The starting design is a minibinder of 66 residues, three helices in a small bundle, posed against a nuclear transport factor 2 family protein from Bacteroidota. The target sequence shown may be only one domain of the full protein.

Target sequence: MKKICLFLLLIVAIFSGYSQDSETSDEQQIKNVINLFFKSLETRDTVLMKQTTMVEAQIWRRRNYKQPVEVDMRFSKDDLPLMPTDPKITEIPTRVDVLAGEGIAVAYAPYNLWEDGEFSHCGIDVFTLFEINGHWKIVSTAYTVERENCDESTGEN
Starting design: MPKFVNLDDPDDIRDDVRDAYNRDDPADVVAYVPVALDLAAADPDSPKIQRLRERLLRVLALVEAR

Computed backbone of the complex, before any changes:
């Protein structure tokens, strides 16, 4: 009985560790890429922006505070030349929900945004990522902009 | 030539300046500086308008450095 119980404990430990590490690793890498993308905005770091985001990535914006609602698109590369002139952008998600598989991912991230320490707006970020040569990279974004009814939280429900 | 400016939304001014800069059109970029100065004078208590003015002056400095 002792040998069988010890053997079963070893099997459960190995299985649990393997399963958790695999799923957590991809999700952790994707969340890290998204955090580095937010860091690039805060530090106005064009090198970090290009490391996390394809320069050809489309950026879709839905400005919900407009009447009627306005939708527009630009490329990530369109922002790069003037990025050094941006305010200090602090963008903080309240959560980041990730679905990943087969070298593609989507991340859904409600957010609040401050400019130079002053609250600006909130909304929802949606990121599409690919795994390319062993690294996850943002290939498109879509986001909404709200100017009212923002909770202005920095995380945790 | 810059489009008519939407004075109620600094984001539209920012977008127009980005597009002019990316077209390598320094005359259009420079034309937005007086607009920003007029906005800042008209609404001196708006931090958002004051920040837009400061950003446009930094963009002007980049144009002059090219």
């Amino acid at each position: 009985m002792k040998k069988i119980c010890l053997f079963l404990l070893l099997i459960v430990a190995i299985f649990s560790g393997y399963s958790q590490d695999s799923e957590t690793s991809d999700e952790q890498q994707i969340k890290n890429v998204i955090n580095l993308f937010f860091k690039s905005l805060e530090t106005r770091d064009t090198v970090l922006m290009k490391q996390t985001t394809m320069v050809e990535a489309q950026i879709w914006r839905r400005r919900n505070y407009k009447q009627p609602v306005e939708v527009d698109m630009r490329f990530s590369k369109d922002d790069l030349p003037l990025m050094p002139t941006d305010p200090k952008i602090t963008e903080i998600p309240t959560r980041v929900d990730v679905l990943a598989g087969e070298g593609i991912a989507v991340a859904y991230a409600p957010y609040n945004l401050w400019e130079d320490g002053e609250f600006s707006h909130c909304g929802i970020d949606v990121f599409t990522l690919f795994e390319i040569n062993g690294h996850w990279k943002i290939v498109s974004t879509a986001y909404t902009v709200e100017r009212e009814n923002c909770d202005e939280s920095t995380g945790e429900n | 030539m810059p489009k008519f400016v939407n004075l109620d939304d600094p984001d539209d001014i920012r977008d127009d300046v980005r597009d002019a800069y990316n077209r390598d059109d320094p005359a259009d970029v420079v034309a937005y500086v007086p607009v920003a100065l007029d906005l800042a004078a008209a609404d001196p208590d708006s931090p958002k308008i004051q920040r837009l003015r400061e950003r446009l002056l930094r963009v002007l400095a980049l144009v002059e450095a090219r």

Helices 1 and 3 of the binder face the target, while helix 2 makes no steady contact with it. Early in the binder, Asp9, Asp11, Asp12 and Asp15 form salt bridges with a basic patch on the target: Arg61, Arg63, Lys66 and Arg147. Further along helix 1, Arg18 pairs with the target's Asp79, Tyr21 rests on Pro81 and Leu82, and the side chain of Asn22 hydrogen-bonds to the backbone of Asp78. Helix 3 brings Arg51 to the target's Glu115 and Glu118, Arg55 to Asp86, and Arg58, Val59 and Leu62 to the stretch around Leu82 and Thr85. Every pose and every verdict below is a structure model's computed opinion, not a laboratory measurement. Each design is compared with the parent, meaning the best design so far.

The first design puts proline in place of Leu7, in the loop before helix 1, and tryptophan in place of Tyr32, on helix 2. Neither old residue steadily touches the target. Are these mutations a good idea or a bad idea for binding?

Result: A bad idea, by prediction; modelled binding drops sharply, and the parent stays. The model no longer settles on a believable placement for the binder. Since neither position touches the target, the contacts don't explain the fall, nor do they say which mutation matters more.

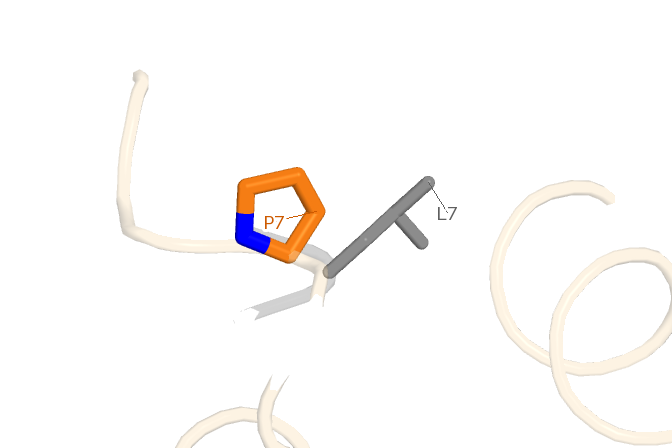
Proline in place of the binder's Leu7, with the old side chain in gray and the new one in orange; no target residue, which would be blue, is close enough to be drawn. Throughout, dashed lines are the polar contacts of just the one model drawn; only those that persist from model to model count as bonds in the text.

Now helix 1 changes, with asparagine in place of Asp12 and isoleucine in place of Asn22. Asp12 forms salt bridges with the target's Arg63 and Lys66, though it also sits near the like-charged Glu70. Asn22 hydrogen-bonds through its side chain to the backbone of Asp78. Would you categorise the pair as affinity-enhancing, affinity-reducing or affinity-neutral?

Result: Affinity-reducing, and strongly so, in the model's view. The parent stays, and the new side chains have no dependable pose to examine. A likely reason is that asparagine has no charge to offer Arg63 and Lys66, while isoleucine's side chain can't hydrogen-bond at all. The two losses can't be told apart here.

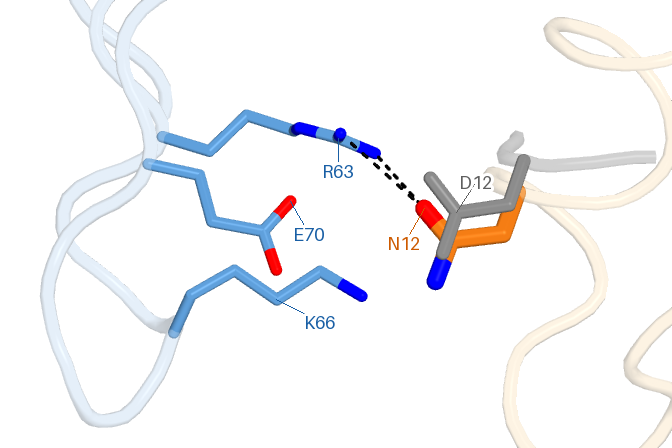
Asparagine in place of the binder's Asp12, near the target's Arg63, Lys66 and Glu70.

The next design has isoleucine in place of Val17, on helix 1, and threonine in place of Val29, on helix 2. Val17 only grazes the target's Leu82, and Val29 has no steady contact. Do these mutations help, hurt, or do neither?

Result: They help, according to the prediction, and both carry forward into a new parent. Isoleucine still only grazes Leu82, and Thr29 still touches nothing on the target. The binder shifts, however: Arg14 now packs against Pro87 and forms a salt bridge with Glu115, while Asp9 gives up its contacts with Arg63 and Tyr65. The new pairing of opposite charges may contribute, but the contacts don't show which mutation brings it about.

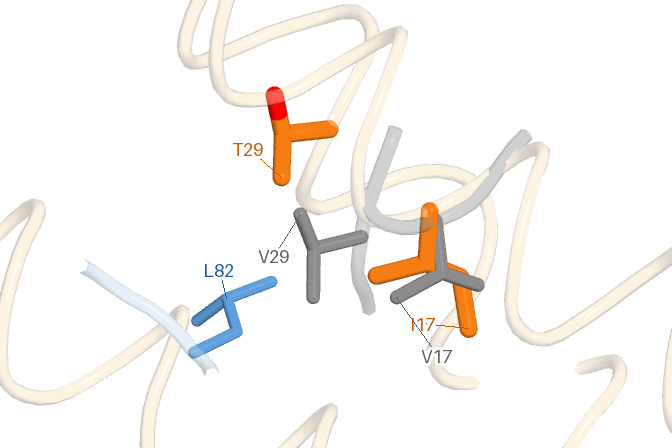
Isoleucine in place of the binder's Val17 and threonine in place of Val29, with the target's Leu82.

Proline in place of Leu7 is tried on this parent, together with alanine in place of Asp38 on helix 2. Neither old residue has a steady contact with the target. In terms of predicted binding, is this an improvement or a regression over the parent?

Result: A regression, and a large one, as modelled. The parent stays, and the pose again becomes untrustworthy. With no target contact at either position beforehand, the interface offers no explanation.

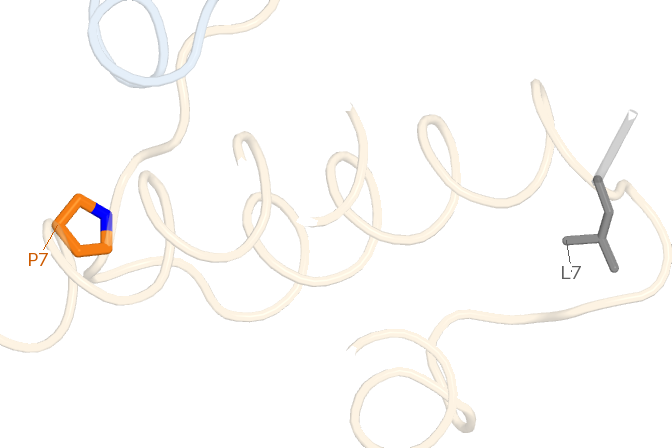
Proline in place of the binder's Leu7, with the variant laid onto the parent's pose; no target residue is close enough to be drawn.

Attention moves to helix 3, with aspartate in place of Glu54 and alanine in place of Arg58. Glu54 makes only light contact with the target's Thr85. Arg58 does much more: its side chain hydrogen-bonds to the backbone of Pro81 and lies against Leu82, Pro84 and Thr85. What is the verdict?

Result: Detrimental, with a large predicted loss, so the parent stays. Asp54 has no steady contact, and Ala58 keeps only Thr85. The pose also shifts, costing Arg14 its packing on Pro87 and bringing Asp12 and Asp15 near the like-charged Glu70 and Asp72. Alanine is probably too small and nonpolar to replace what arginine does, although the two mutations arrive together.

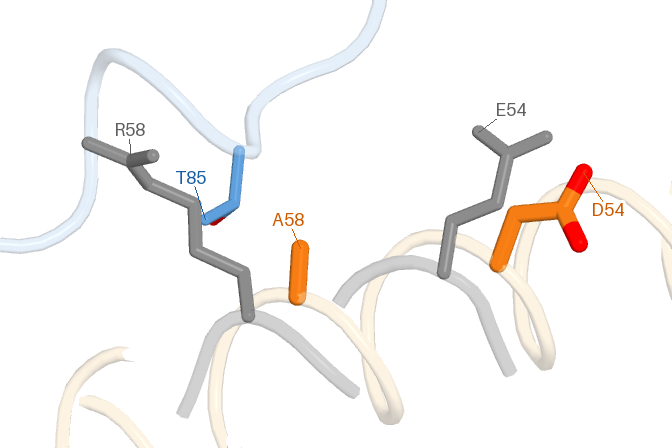
Alanine in place of the binder's Arg58 and aspartate in place of Glu54, with the old binder laid onto the new pose and the target's Thr85 drawn.

Tryptophan in place of Tyr21 on helix 1 is now paired with phenylalanine in place of Leu62 on helix 3. Both old residues pack against the target's Pro81. Is more aromatic bulk here a good idea or a bad one for binding?

Result: A bad idea, says the model; expected binding falls a long way, and the parent stays. No reliable pose remains. Both new side chains are larger, so crowding is possible, but without a settled pose that is only a guess.

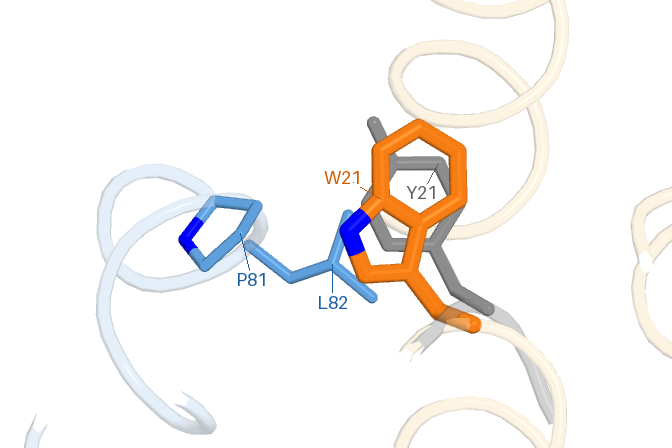
Tryptophan in place of the binder's Tyr21, with the variant laid onto the parent's pose, near the target's Pro81 and Leu82.

The next design combines three mutations: proline in place of Leu7, isoleucine in place of Val35 on helix 2, and alanine in place of Arg58. Leu7 and Val35 have no steady target contact, while Arg58 holds the backbone of Pro81 and packs on Leu82, Pro84 and Thr85. Is the set affinity-enhancing, affinity-reducing or affinity-neutral?

Result: Affinity-reducing by a wide margin, as predicted, and the parent stays. None of the three new residues steadily touches the target. Asp12 and Asp16 gain salt bridges with Arg147 and Arg63, but Asp11 loses Arg147, and Arg14 and Arg18 lose their packing on Pro87 and Asp78. The missing reach and polarity of Arg58 plausibly contribute, though the design doesn't isolate them.

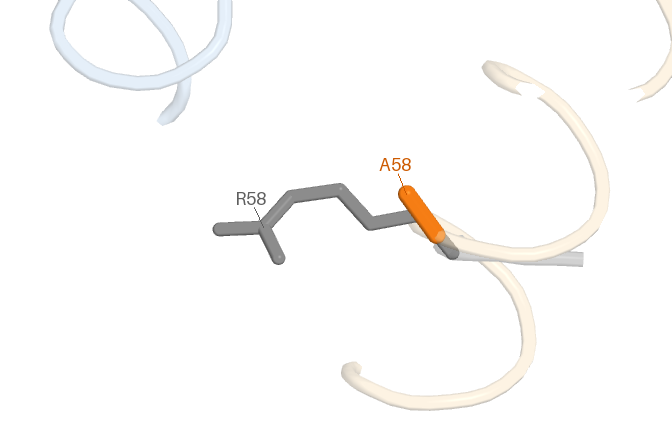
Alanine in place of the binder's Arg58, with the old binder laid onto the new pose; no target residue is close enough to be drawn.

Here arginine stands in place of Ala31, on helix 2, and alanine in place of Arg58. Ala31 has no steady target contact, and Arg58 has the same contacts with Pro81, Leu82, Pro84 and Thr85 as before. Does the pair help, hurt, or make no difference?

Result: It hurts, with a large predicted loss. The parent stays, and the binder's placement is no longer dependable. Losing arginine's hydrogen bond and packing at position 58 would fit this outcome, but Arg31 is present too.

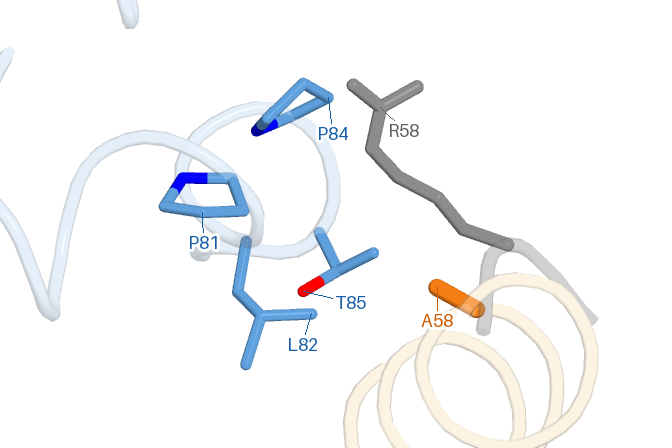
Alanine in place of the binder's Arg58, near the target's Pro81, Leu82, Pro84 and Thr85.

Three mutations now come together away from the interface: histidine in place of Phe4, proline in place of Leu7, and arginine in place of Ala31. None of the old residues steadily touches the target. Is this variant an improvement or a regression over the parent?

Result: An improvement, as computed, and all three mutations carry forward into a new parent. The new side chains don't steadily touch the target either, so contacts leave the gain unexplained. What it does show is that Pro7 and Arg31 can each belong to a design with better predicted binding, despite the company they kept earlier.

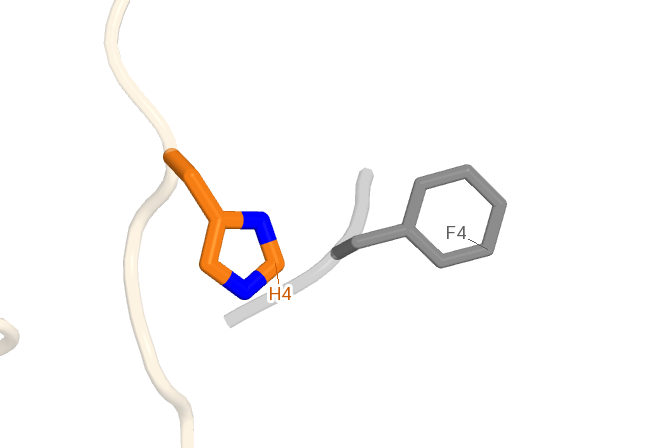
Histidine in place of the binder's Phe4, with the old binder laid onto the new pose; no target residue is close enough to be drawn.

Back on helix 1, serine takes the place of Asp12 and proline the place of Arg14. Asp12 forms salt bridges with the target's Arg63 and Lys66. Arg14 packs against Pro87 and forms a salt bridge with Glu115. What is the verdict on the pair?

Result: Detrimental, and heavily so in the prediction. The parent stays, and no convincing pose survives. Both mutations remove a charge that faces its opposite on the target, and proline also tends to disrupt a helix. Either could be responsible.

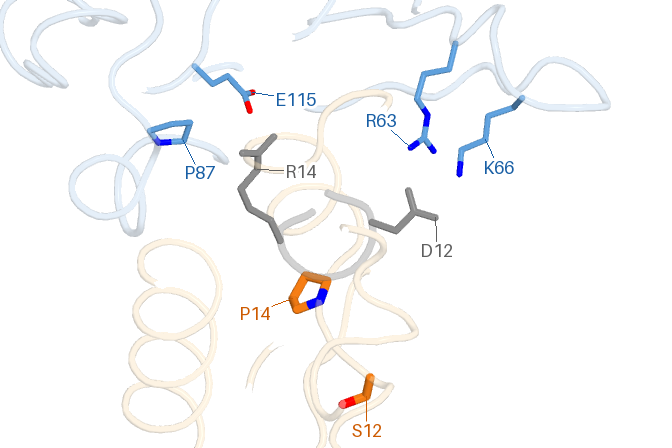
Serine in place of the binder's Asp12 and proline in place of Arg14, with the variant laid onto the parent's pose, near the target's Arg63, Lys66, Pro87 and Glu115.

The next design has tryptophan in place of Tyr21, histidine in place of Asn22, and serine in place of Glu54. Tyr21 packs on the target's Pro81, Asn22 hydrogen-bonds to the backbone of Asp78 and packs on that residue, and Glu54 packs on Thr85. A good idea or a bad idea?

Result: A bad idea, in the model's estimate; predicted binding drops, and the parent stays. Yet the new residues make plenty of contacts. Trp21 packs on Pro81 and Leu82 and hydrogen-bonds to the backbone of Asp78, His22 reaches Arg74, Asp78 and Asp79, and Ser54 hydrogen-bonds to the backbone of Thr85. Elsewhere, Arg18 loses its salt bridge with Asp79, which may outweigh those gains.

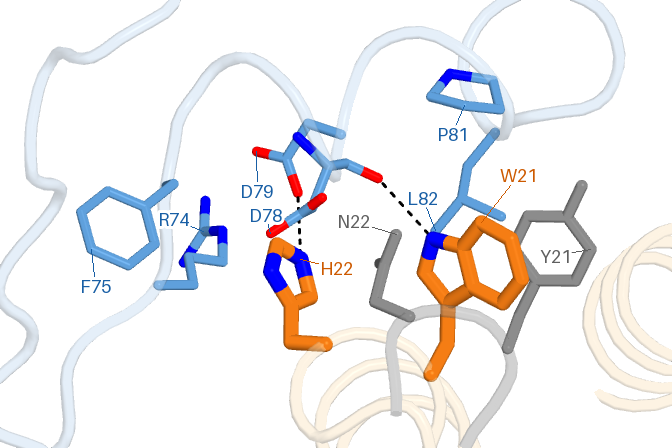
Histidine in place of the binder's Asn22 and tryptophan in place of Tyr21, with the target's Arg74, Phe75, Asp78, Asp79, Pro81 and Leu82.

Helix 2 now takes two mutations, tryptophan in place of Tyr32 and arginine in place of Ala42. Neither old residue steadily contacts the target. Would you call the pair affinity-enhancing, affinity-reducing or affinity-neutral?

Result: Affinity-enhancing, by prediction, and both mutations join the new parent. Neither new side chain steadily touches the target. Elsewhere, the binder's Lys3 gains a salt bridge with Asp72, while Arg18 no longer packs on Asp79. The new attraction between opposite charges may help, but how helix 2 would bring it about is unclear.

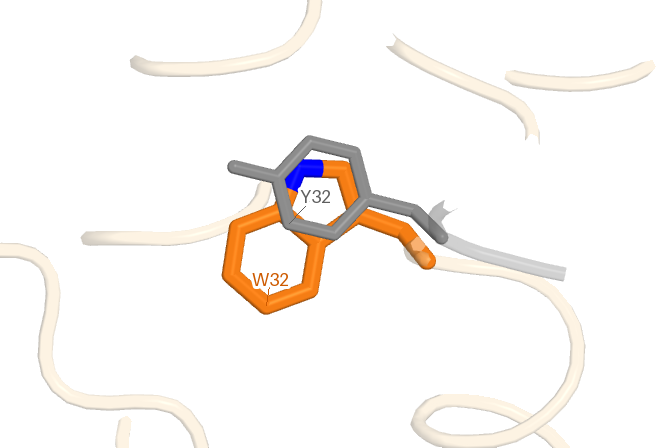
Tryptophan in place of the binder's Tyr32; no target residue is close enough to be drawn.

Two arginines change next, with tyrosine in place of both Arg18 and Arg58. Arg18 forms a salt bridge with the target's Asp79 and packs on Asp78, despite the like charges of Arg61 and Arg74 nearby. Arg58 hydrogen-bonds to the backbone of Pro81 and packs on Leu82, Pro84 and Thr85. Helps, hurts, or neutral?

Result: Hurts, with a large predicted loss; the parent stays. The model finds no pose it can stand behind. Tyrosine brings an aromatic ring but not arginine's positive charge, so the pairing with Asp79 would be lost. The share due to each position is unknown.

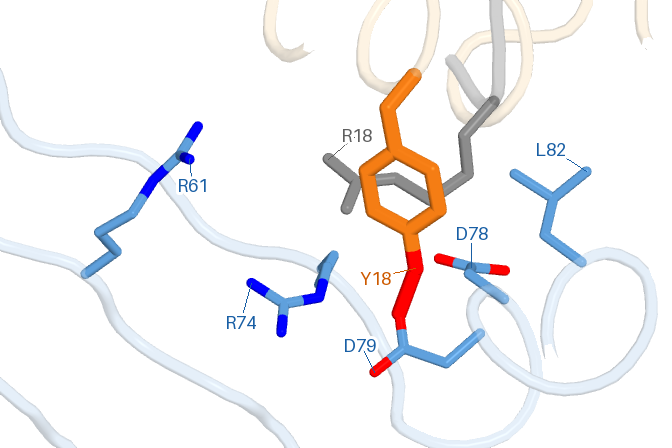
Tyrosine in place of the binder's Arg18, near the target's Arg61, Arg74, Asp78, Asp79 and Leu82.

On helix 3, isoleucine now stands in place of Arg51 and glutamine in place of Arg58. Arg51 forms a salt bridge with the target's Asp116 and packs on Asp86 and Pro87, with the like-charged Arg44 nearby. Arg58 has its usual contacts with Pro81, Leu82, Pro84 and Thr85. Improvement or regression over the parent?

Result: A regression, and a large one in the prediction. The parent stays, and the pose can't be relied on. Isoleucine can't pair with Asp116, and glutamine, though still polar, is shorter than arginine and uncharged. Either change might account for the loss.

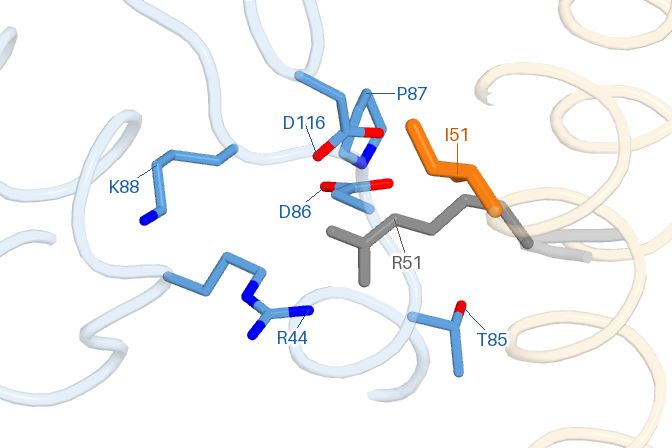
Isoleucine in place of the binder's Arg51, with the variant laid onto the parent's pose, near the target's Arg44, Thr85, Asp86, Pro87, Lys88 and Asp116.

This design joins glycine in place of Asp24, in a loop, with aspartate in place of Pro34, on helix 2, and alanine in place of Arg58. The first two positions have no steady target contact, and Arg58 holds the backbone of Pro81 while covering Leu82, Pro84 and Thr85. Your verdict?

Result: Detrimental, with a large drop in predicted binding, so the parent stays. Ala58 just grazes Leu82 and Thr85. Arg18 and Leu62 gain packing on Leu82, but Asp11 loses its salt bridge with Arg147 and Lys48 loses its own with Glu115. Alanine's small size probably matters, with the other two mutations still in play.

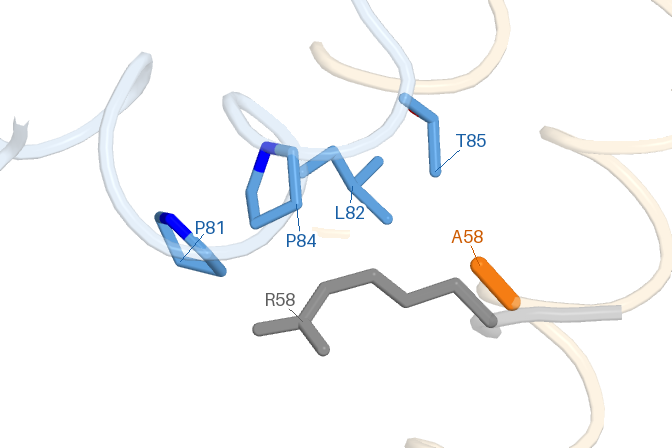
Alanine in place of the binder's Arg58, near the target's Pro81, Leu82, Pro84 and Thr85.

Consider serine in place of Asp9, in the loop before helix 1, with histidine in place of Arg55 on helix 3. Asp9 forms a salt bridge with the target's Arg147. Arg55 forms one with Asp86, hydrogen-bonds to Thr85 and packs on Leu82 and Thr85. Good idea or bad idea?

Result: A bad idea, as modelled; expected binding falls steeply, and the parent stays. No dependable pose is left. Serine has no charge for Arg147, and histidine is shorter than arginine and often uncharged. The two effects can't be separated.

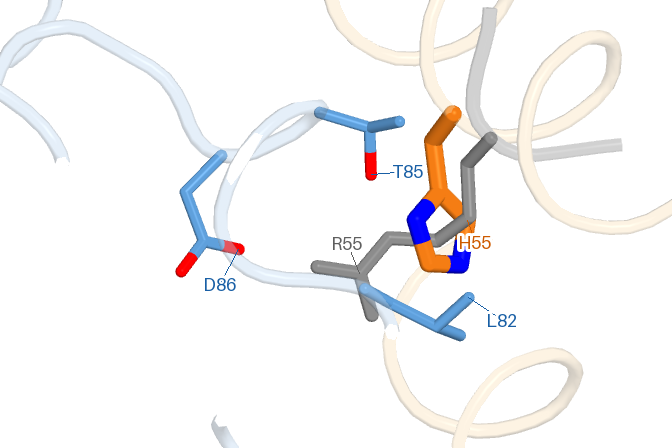
Histidine in place of the binder's Arg55, with the variant laid onto the parent's pose, near the target's Leu82, Thr85 and Asp86.

The best design overall is therefore the parent formed when Trp32 and Arg42 came in. It carries seven mutations from the start: His4, Pro7, Ile17, Thr29, Arg31, Trp32 and Arg42. Its predicted binding is far better than the starting design's, and its modelled interface is confident.

Final design: MPKHVNPDDPDDIRDDIRDAYNRDDPADTVRWVPVALDLAARDPDSPKIQRLRERLLRVLALVEAR

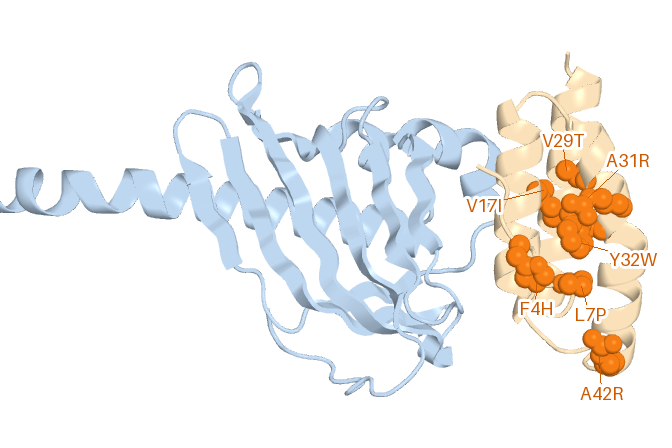
The whole final complex, with the target in pale blue, the binder in pale orange, and the side chains that differ from the start as orange spheres.

What does this target want from a binder? The predictions favor matching its charges. Acidic side chains at binder positions 9, 11, 12 and 15 suit the target's Arg61, Arg63, Lys66 and Arg147. Basic ones at 14, 18, 48, 51 and 55 suit Asp79, Asp86, Glu115 and Asp116. Designs that neutralise position 9, 12, 14, 18, 51 or 55 all fare far worse, though always with a second mutation present.

Position 58 gives the most repeated lesson. Alanine, tyrosine and glutamine there all appear in designs with large predicted losses, so a long side chain that can both hydrogen-bond and pack, as arginine does, looks worth keeping. It was never changed alone, so some doubt remains.

Between the charged areas, Pro81 and Leu82 favor nonpolar or aromatic contact from Tyr21, Val59 and Leu62. Bigger isn't evidently better: both designs with Trp21 lose predicted binding, again in company. Asn22, which reaches the backbone of Asp78, is also best left alone on present evidence.

The predicted gains come from mutations with little or no direct contact, mostly on helix 2 and in the early loop. Those regions seem the safer places to explore, but not free ones, since Pro7 appears in both losing and winning designs. The predictions favor keeping the charged and packing contacts of helices 1 and 3, testing changes elsewhere, and making them singly when the cause matters.